Biochemist: What surface does this binder cover? The target is the DNA repair protein MmcB-related protein from Pseudomonadota, possibly just one domain of it, and the binder is a 69-residue minibinder.

The target sequence is MDVIIELAPSRPETTLAVTRGAARLLVDLGYAPLAEVTLPNGRRADLMALGPKGDVLIVEVKSGLEDFRVDRKWGDYAPFCDAFYFAVAPSFPDGILPEDPGLLVADGFGGAVVREAPLTPLAPARRKALTLAFGRLAAWRAAGVNAERLSL

The starting binder is ETFREIMRAFVAIMMYMLKQFRRIRKAAEDGDEDDERRRRRLRRFAKYFREYMRRFFESMREELREERR

Computed backbone of the complex, before any changes:
Amino acid sequence: MDVIIELAPSRPETTLAVTRGAARLLVDLGYAPLAEVTLPNGRRADLMALGPKGDVLIVEVKSGLEDFRVDRKWGDYAPFCDAFYFAVAPSFPDGILPEDPGLLVADGFGGAVVREAPLTPLAPARRKALTLAFGRLAAWRAAGVNAERLSL
Amino acid sequence: ETFREIMRAFVAIMMYMLKQFRRIRKAAEDGDEDDERRRRRLRRFAKYFREYMRRFFESMREELREERR
């Protein structure tokens, strides 16, 4: 029995739809996604996904004006992924997000890549540790254990 | 209804992607960036657009099959 985490009032139905659509897109691209992953530095990733060749993606969903503080902060995810993406609804305004990261557009039915993220490859030891932690977290959730934190 | 929601969502994403395509193309025509980098961006964008269209139509075919059950 899973506990549904109630999100803050600033997390509307659009955010849920974008998250679902981004996850669906990731699956279609061959990635295995987990939602709501707490990284070792305390940051919470909306989606973290593991690819078939061991590449790791992090996706941050942006759905409202409350997300204006994304500048510089997205750098905190870099130690934990090979590529970083923002995901937005089609109604999200232009000019708010930095241009360096990747960009996905999504809704509740799916999504598309708009801009491919630059690669910043993880060190091999970090990749191995993250892959193991990802698999353990996935297994705990599959067994019904309430787990959100990657254990490095 | 469900089909109406799906079509509305499809149009919204289509319009968003077309807007982004125009922005990339305008930058290439102005010559502000390396021409090869810009051409590569356009090719990648066209690939992603085609993949989105393919996935959408595959989704619609699956829903039609399930409705016939």

Structural biologist: Two binder helices lie across the target's strand residues V105 to D107 and G110 to V114, and reach loops bearing P90, D94, E99, F109 and E116. The middle is largely nonpolar, with acidic groups around it. All the structures and binding outcomes here are computed estimates, and none has been measured.

Biochemist: Let's call the best design so far the template. Binder R23, in the first helix, forms a salt bridge with target E99. Is the design a worse binder after R23E?

Structural biologist: Yes, it is predicted to bind far worse. No reliable placement emerges, so its contacts are unknown. Reversing the charge probably turns attraction to E99 into repulsion.

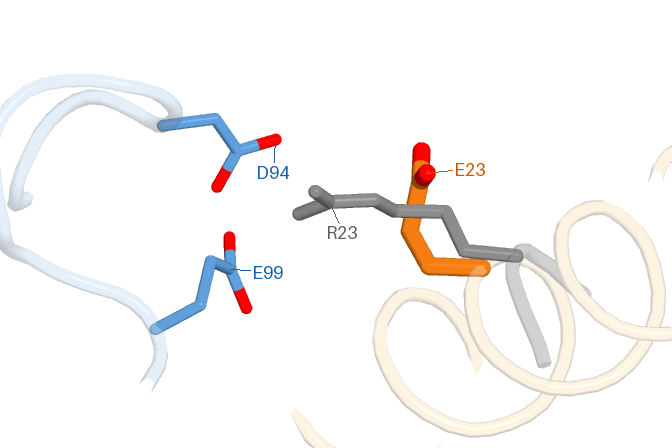
R23E laid onto the template's pose near target D94 and E99, with the old side chain gray, the new one orange and target residues blue. Only one of the repeated predictions is pictured each time, with dashes for its possible hydrogen bonds; the text goes by what most predictions agree on, which may be fewer bonds.

Biochemist: Binder I13, also in the first helix, rests against target V105, A106 and D107. Which way does I13F shift affinity?

Structural biologist: Neither way; predicted affinity is about the same, so I13 stays. The phenylalanine meets target P90 and G111 instead, and the binder shifts. Binder Y48 gains contact with target L25 and A112 but loses its hydrogen bond to E116. Binder A9 leaves target F109, the R23 salt bridge breaks, and binder E51 nears the like-charged target D28. Gains and losses may cancel.

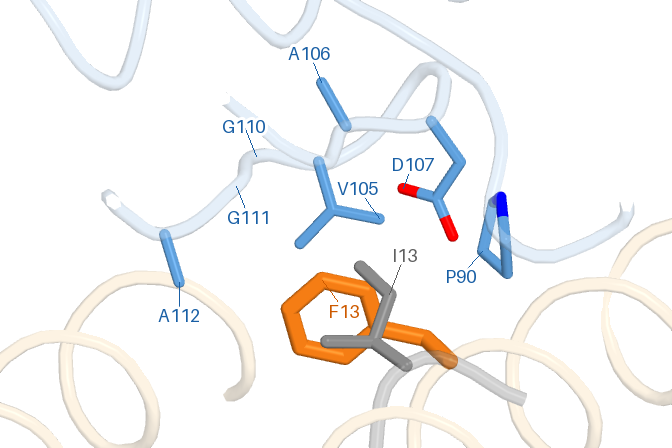
I13F with target P90, V105 to D107 and G110 to A112.

Biochemist: Further along that helix, Q20 touches target V114. What happens with Q20N?

Structural biologist: Predicted binding gets far weaker, and the binder cannot be placed with confidence. Asparagine keeps the amide but is one carbon shorter, which suggests that reach matters here.

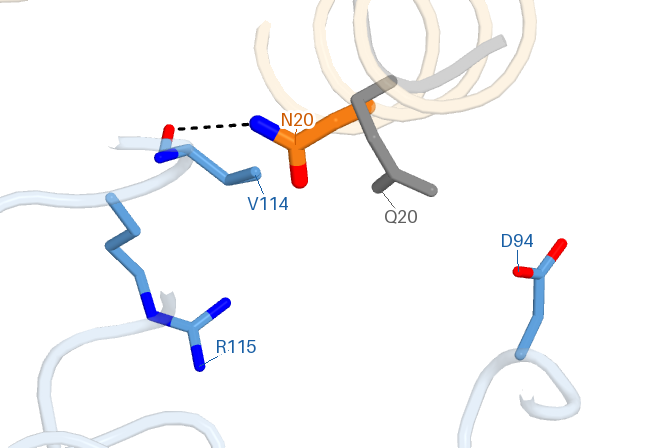
Q20N with target D94, V114 and R115.

Biochemist: Binder Y16, one turn back, lies against target P90, V105 and V114. Is Y16W worse than the template?

Structural biologist: Yes, far worse in the prediction, with no trustworthy bound arrangement. The larger indole may not fit where the tyrosine ring settles among those nonpolar side chains.

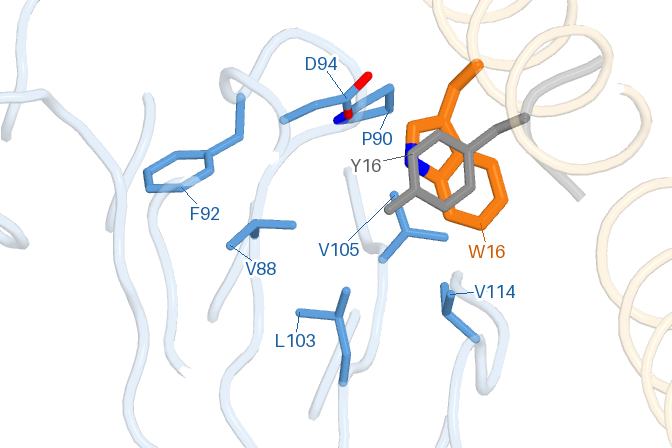
Y16W among target residues including P90, V105 and V114.

Biochemist: Back to binder I13, on target V105 to D107. In which direction does I13L move affinity?

Structural biologist: Downward; it likely drops a long way, and the binder's position becomes uncertain. Leucine has the same size but branches differently, so shape may matter. Since phenylalanine is tolerated in a shifted pose, though, isoleucine's branching is not a strict requirement. The starting design remains the template.

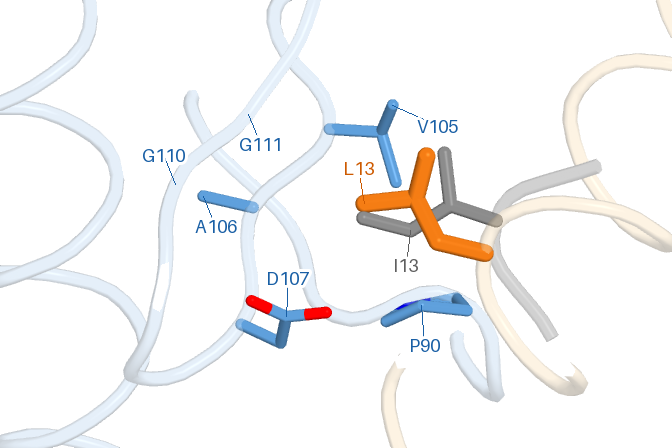
I13L with target P90, V105 to D107, G110 and G111.

Biochemist: In the binder's second helix, Y48 contacts target V113 and E116 and hydrogen-bonds to the latter. What if we go with Y48H?

Structural biologist: Predicted binding improves, and this becomes the template. Histidine keeps those contacts and the hydrogen bond, while binder R23 loses its salt bridge to target E99. A smaller polar ring may sit more comfortably beside E116, but the contacts alone don't explain the gain.

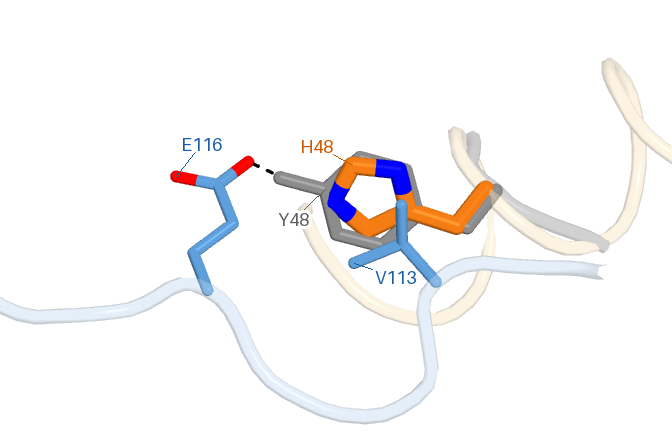
Y48H with target V113 and E116.

Biochemist: Binder E5, early in the first helix, leans on target F109. Does E5H make a worse binder?

Structural biologist: Yes, it is expected to bind worse, so E5 stays. Histidine still touches F109, and the bridge from binder R23 to target E99 even returns. The contacts offer no clear reason for the drop.

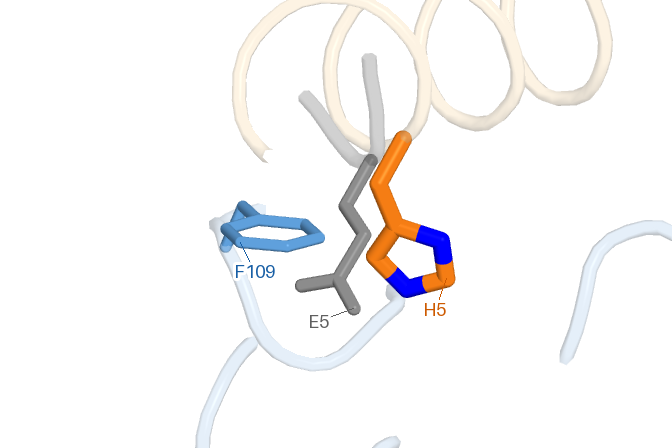
E5H beside target F109.

Biochemist: Binder F45, in the second helix, only grazes target V114. Where do you predict F45W takes affinity?

Structural biologist: It likely stays about level, and the change is not kept. Tryptophan finds no consistent contact with the target, although binder M17 now reaches V114. The extra bulk seems to add nothing useful.

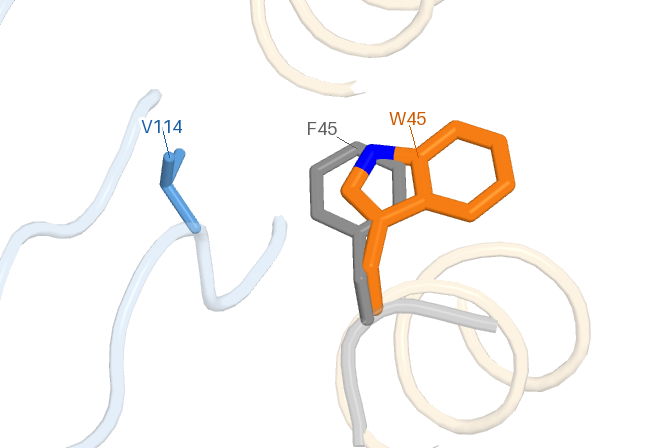
F45W with target V114.

Biochemist: Binder A9, in the first helix, sits against target F109. What does A9S do to binding?

Structural biologist: Nothing much in the prediction, so A9 stays. Serine keeps the F109 contact and hydrogen-bonds to target D107, but binder I13 loses touch with target V105 and A106. The polar gain may be offset by poorer packing.

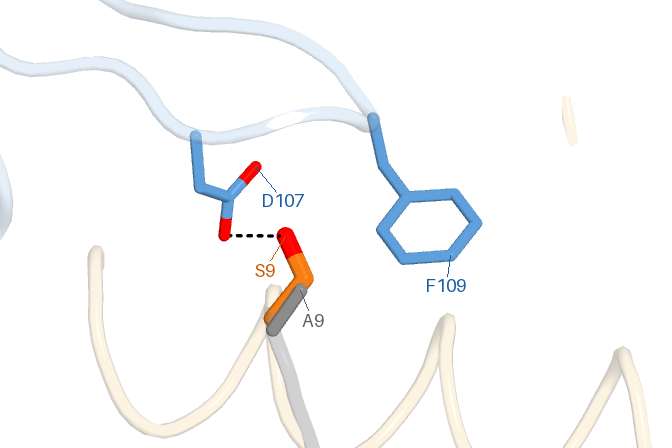
A9S with target D107 and F109.

Biochemist: In the same helix, K19 lies against target D94 and forms a salt bridge with it. Is the design worse after K19R?

Structural biologist: No, it is predicted to bind about the same, and the template keeps lysine. Arginine preserves those interactions and adds a hydrogen bond to the backbone of target P90. The positive charge that both residues supply is probably what counts.

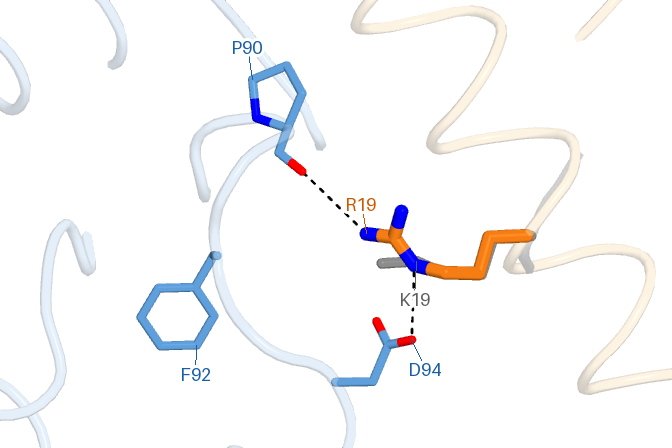
K19R with target P90, F92 and D94.

Biochemist: Return to binder F45 and its glancing contact with target V114. Which way does F45L shift affinity?

Structural biologist: Upward; affinity likely rises, and F45L joins Y48H in the template. Leucine makes a proper contact with V114. A smaller aliphatic side chain seems to fit against this valine better than either phenylalanine or tryptophan does.

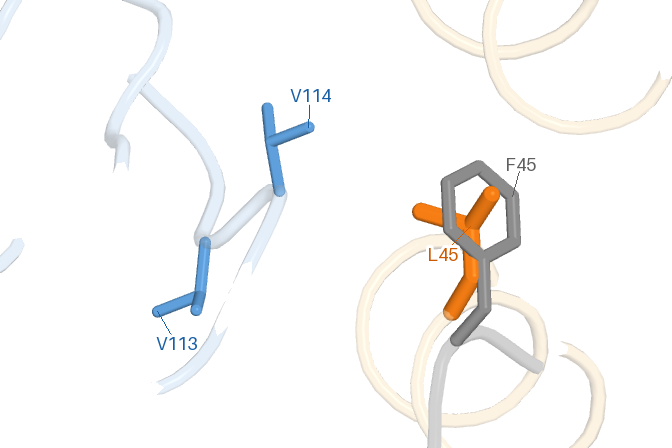
F45L with target V113 and V114.

Biochemist: In this template, binder Q20 touches target V114 and also hydrogen-bonds to D94. What happens with Q20H?

Structural biologist: Modelled binding gets weaker, so Q20 stays. Histidine keeps the V114 contact but loses the hydrogen bond. Its rigid ring probably cannot present a donor to D94 as glutamine's long, flexible side chain can.

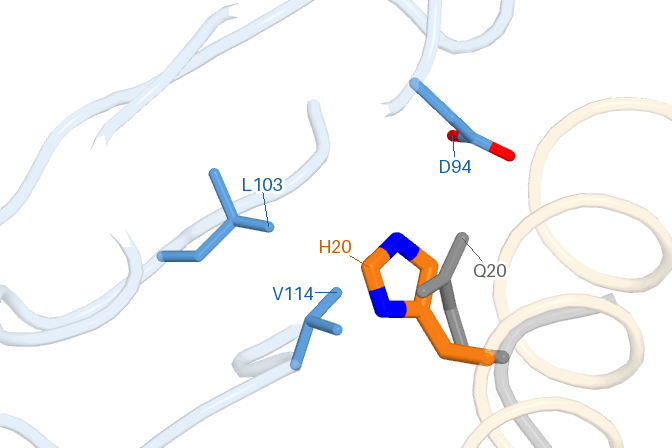
Q20H with target D94, L103 and V114.

Biochemist: Binder K19 still pairs with target D94. With L45 in place, is K19R worse than the template?

Structural biologist: No, computed binding is again about the same, and lysine stays. Arginine holds D94 and reaches the backbone of target P90 as before. An extra hydrogen bond need not help, perhaps because its partners must give up bonds to water.

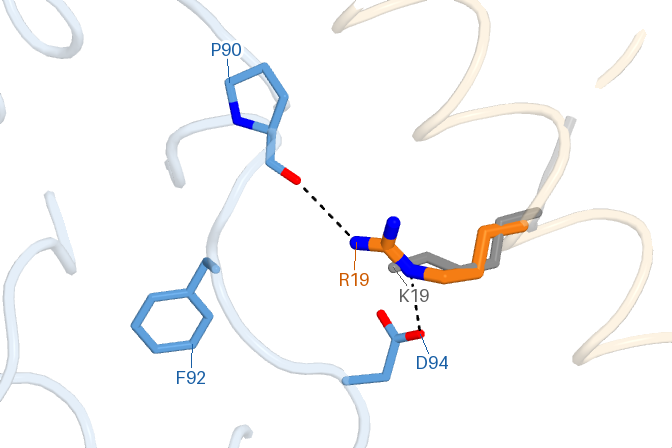
K19R in the L45 template, with target P90, F92 and D94.

Biochemist: Binder R23 now rests on target D94 and again has its salt bridge to E99. In which direction does R23Q move affinity?

Structural biologist: Downward; affinity likely drops, and R23 stays. Glutamine makes no lasting target contact, and the binder shifts. Binder K19 no longer nestles against D94, binder Q20 loses its hydrogen bond to it, and binder R44 loses its salt bridge to target E116. Together with R23E, this suggests that a long, positive side chain helps anchor the helix at this acidic edge.

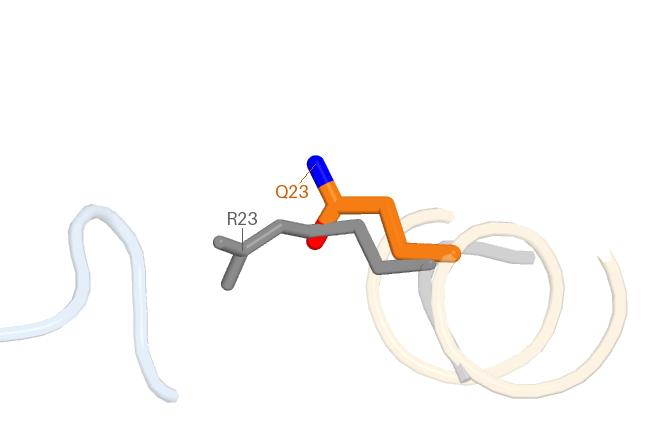
R23Q, with the template laid onto the new pose and no target residue near enough to be drawn.

Biochemist: Take binder Q20 again, spanning target D94 and V114. What if we go with Q20D?

Structural biologist: Predicted binding gets far weaker. Aspartate still touches V114, but the hydrogen bond to D94 is gone, as is the one from binder H48 to target E116. Binder A9 gains contact with target D107, and binder I13 with target G110. Aspartate is probably too short, like asparagine, and its charge may also repel D94.

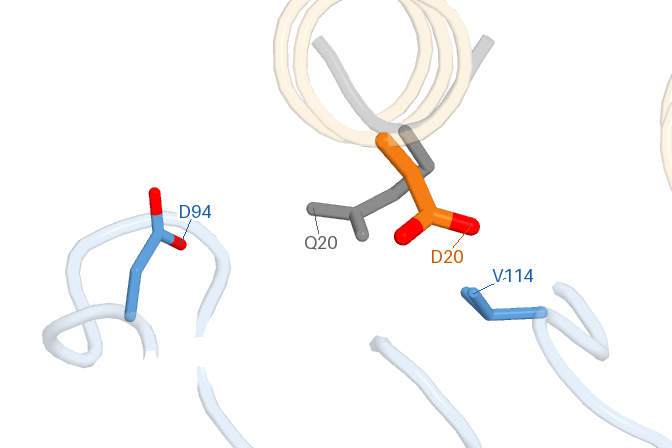
Q20D with target D94 and V114.

Biochemist: Binder M17, in the first helix, lies against target A112. Is M17R a worse binder than the template?

Structural biologist: Yes, it is predicted to be far worse, with no dependable pose to inspect. Arginine probably forces a charge into a nonpolar part of the interface, where shedding its water is costly.

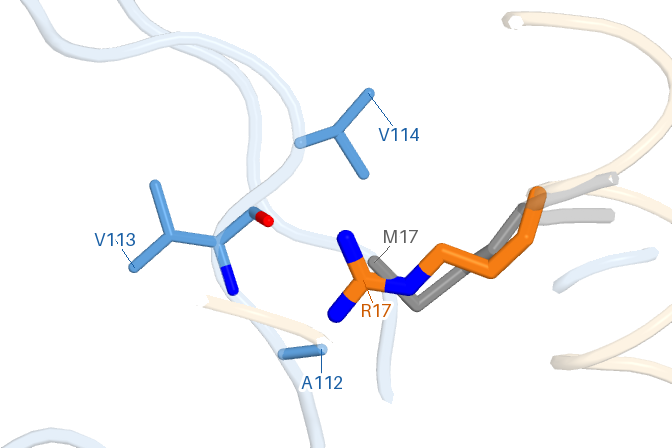
M17R laid onto the template's pose, with target A112, V113 and V114.

Biochemist: Which design comes out best overall?

Structural biologist: The one carrying F45L+Y48H. It is predicted to bind far better than the start, and its interface is modelled with confidence.

Its sequence is ETFREIMRAFVAIMMYMLKQFRRIRKAAEDGDEDDERRRRRLRRLAKHFREYMRRFFESMREELREERR

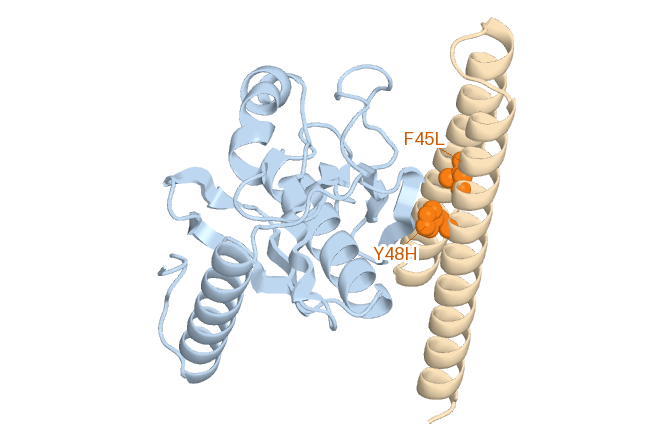
The whole final complex, with the target pale blue, the binder pale orange and the changed side chains, L45 and H48, as orange spheres.

Biochemist: So what does this target want from a binder?

Structural biologist: The predictions favor a closely fitted nonpolar center: binder I13 on target V105 to D107, Y16 among P90, V105 and V114, M17 on A112, and leucine at binder position 45 against V114. Around it, they favor positive charges and hydrogen-bond donors that reach the target's acids. That means lysine or arginine at binder position 19 and glutamine at 20 for D94, arginine at 23 for E99, and histidine over tyrosine at 48 for E116.

Binder I6, A12, R44, Y52 and R55 also meet the target, at F109, P90, E116, A112 and D28 respectively, though no change tests them. Beside target F109, alanine and serine fare alike at binder position 9, while glutamate is favored over histidine at 5.

On the binder, the predictions argue against removing or reversing the charge at 23, putting a shorter side chain or histidine at 20, or using arginine at 17, tryptophan at 16 or leucine at 13. They favor side chains of the length, shape and charge that suit each patch, and even a conservative swap can upset that fit.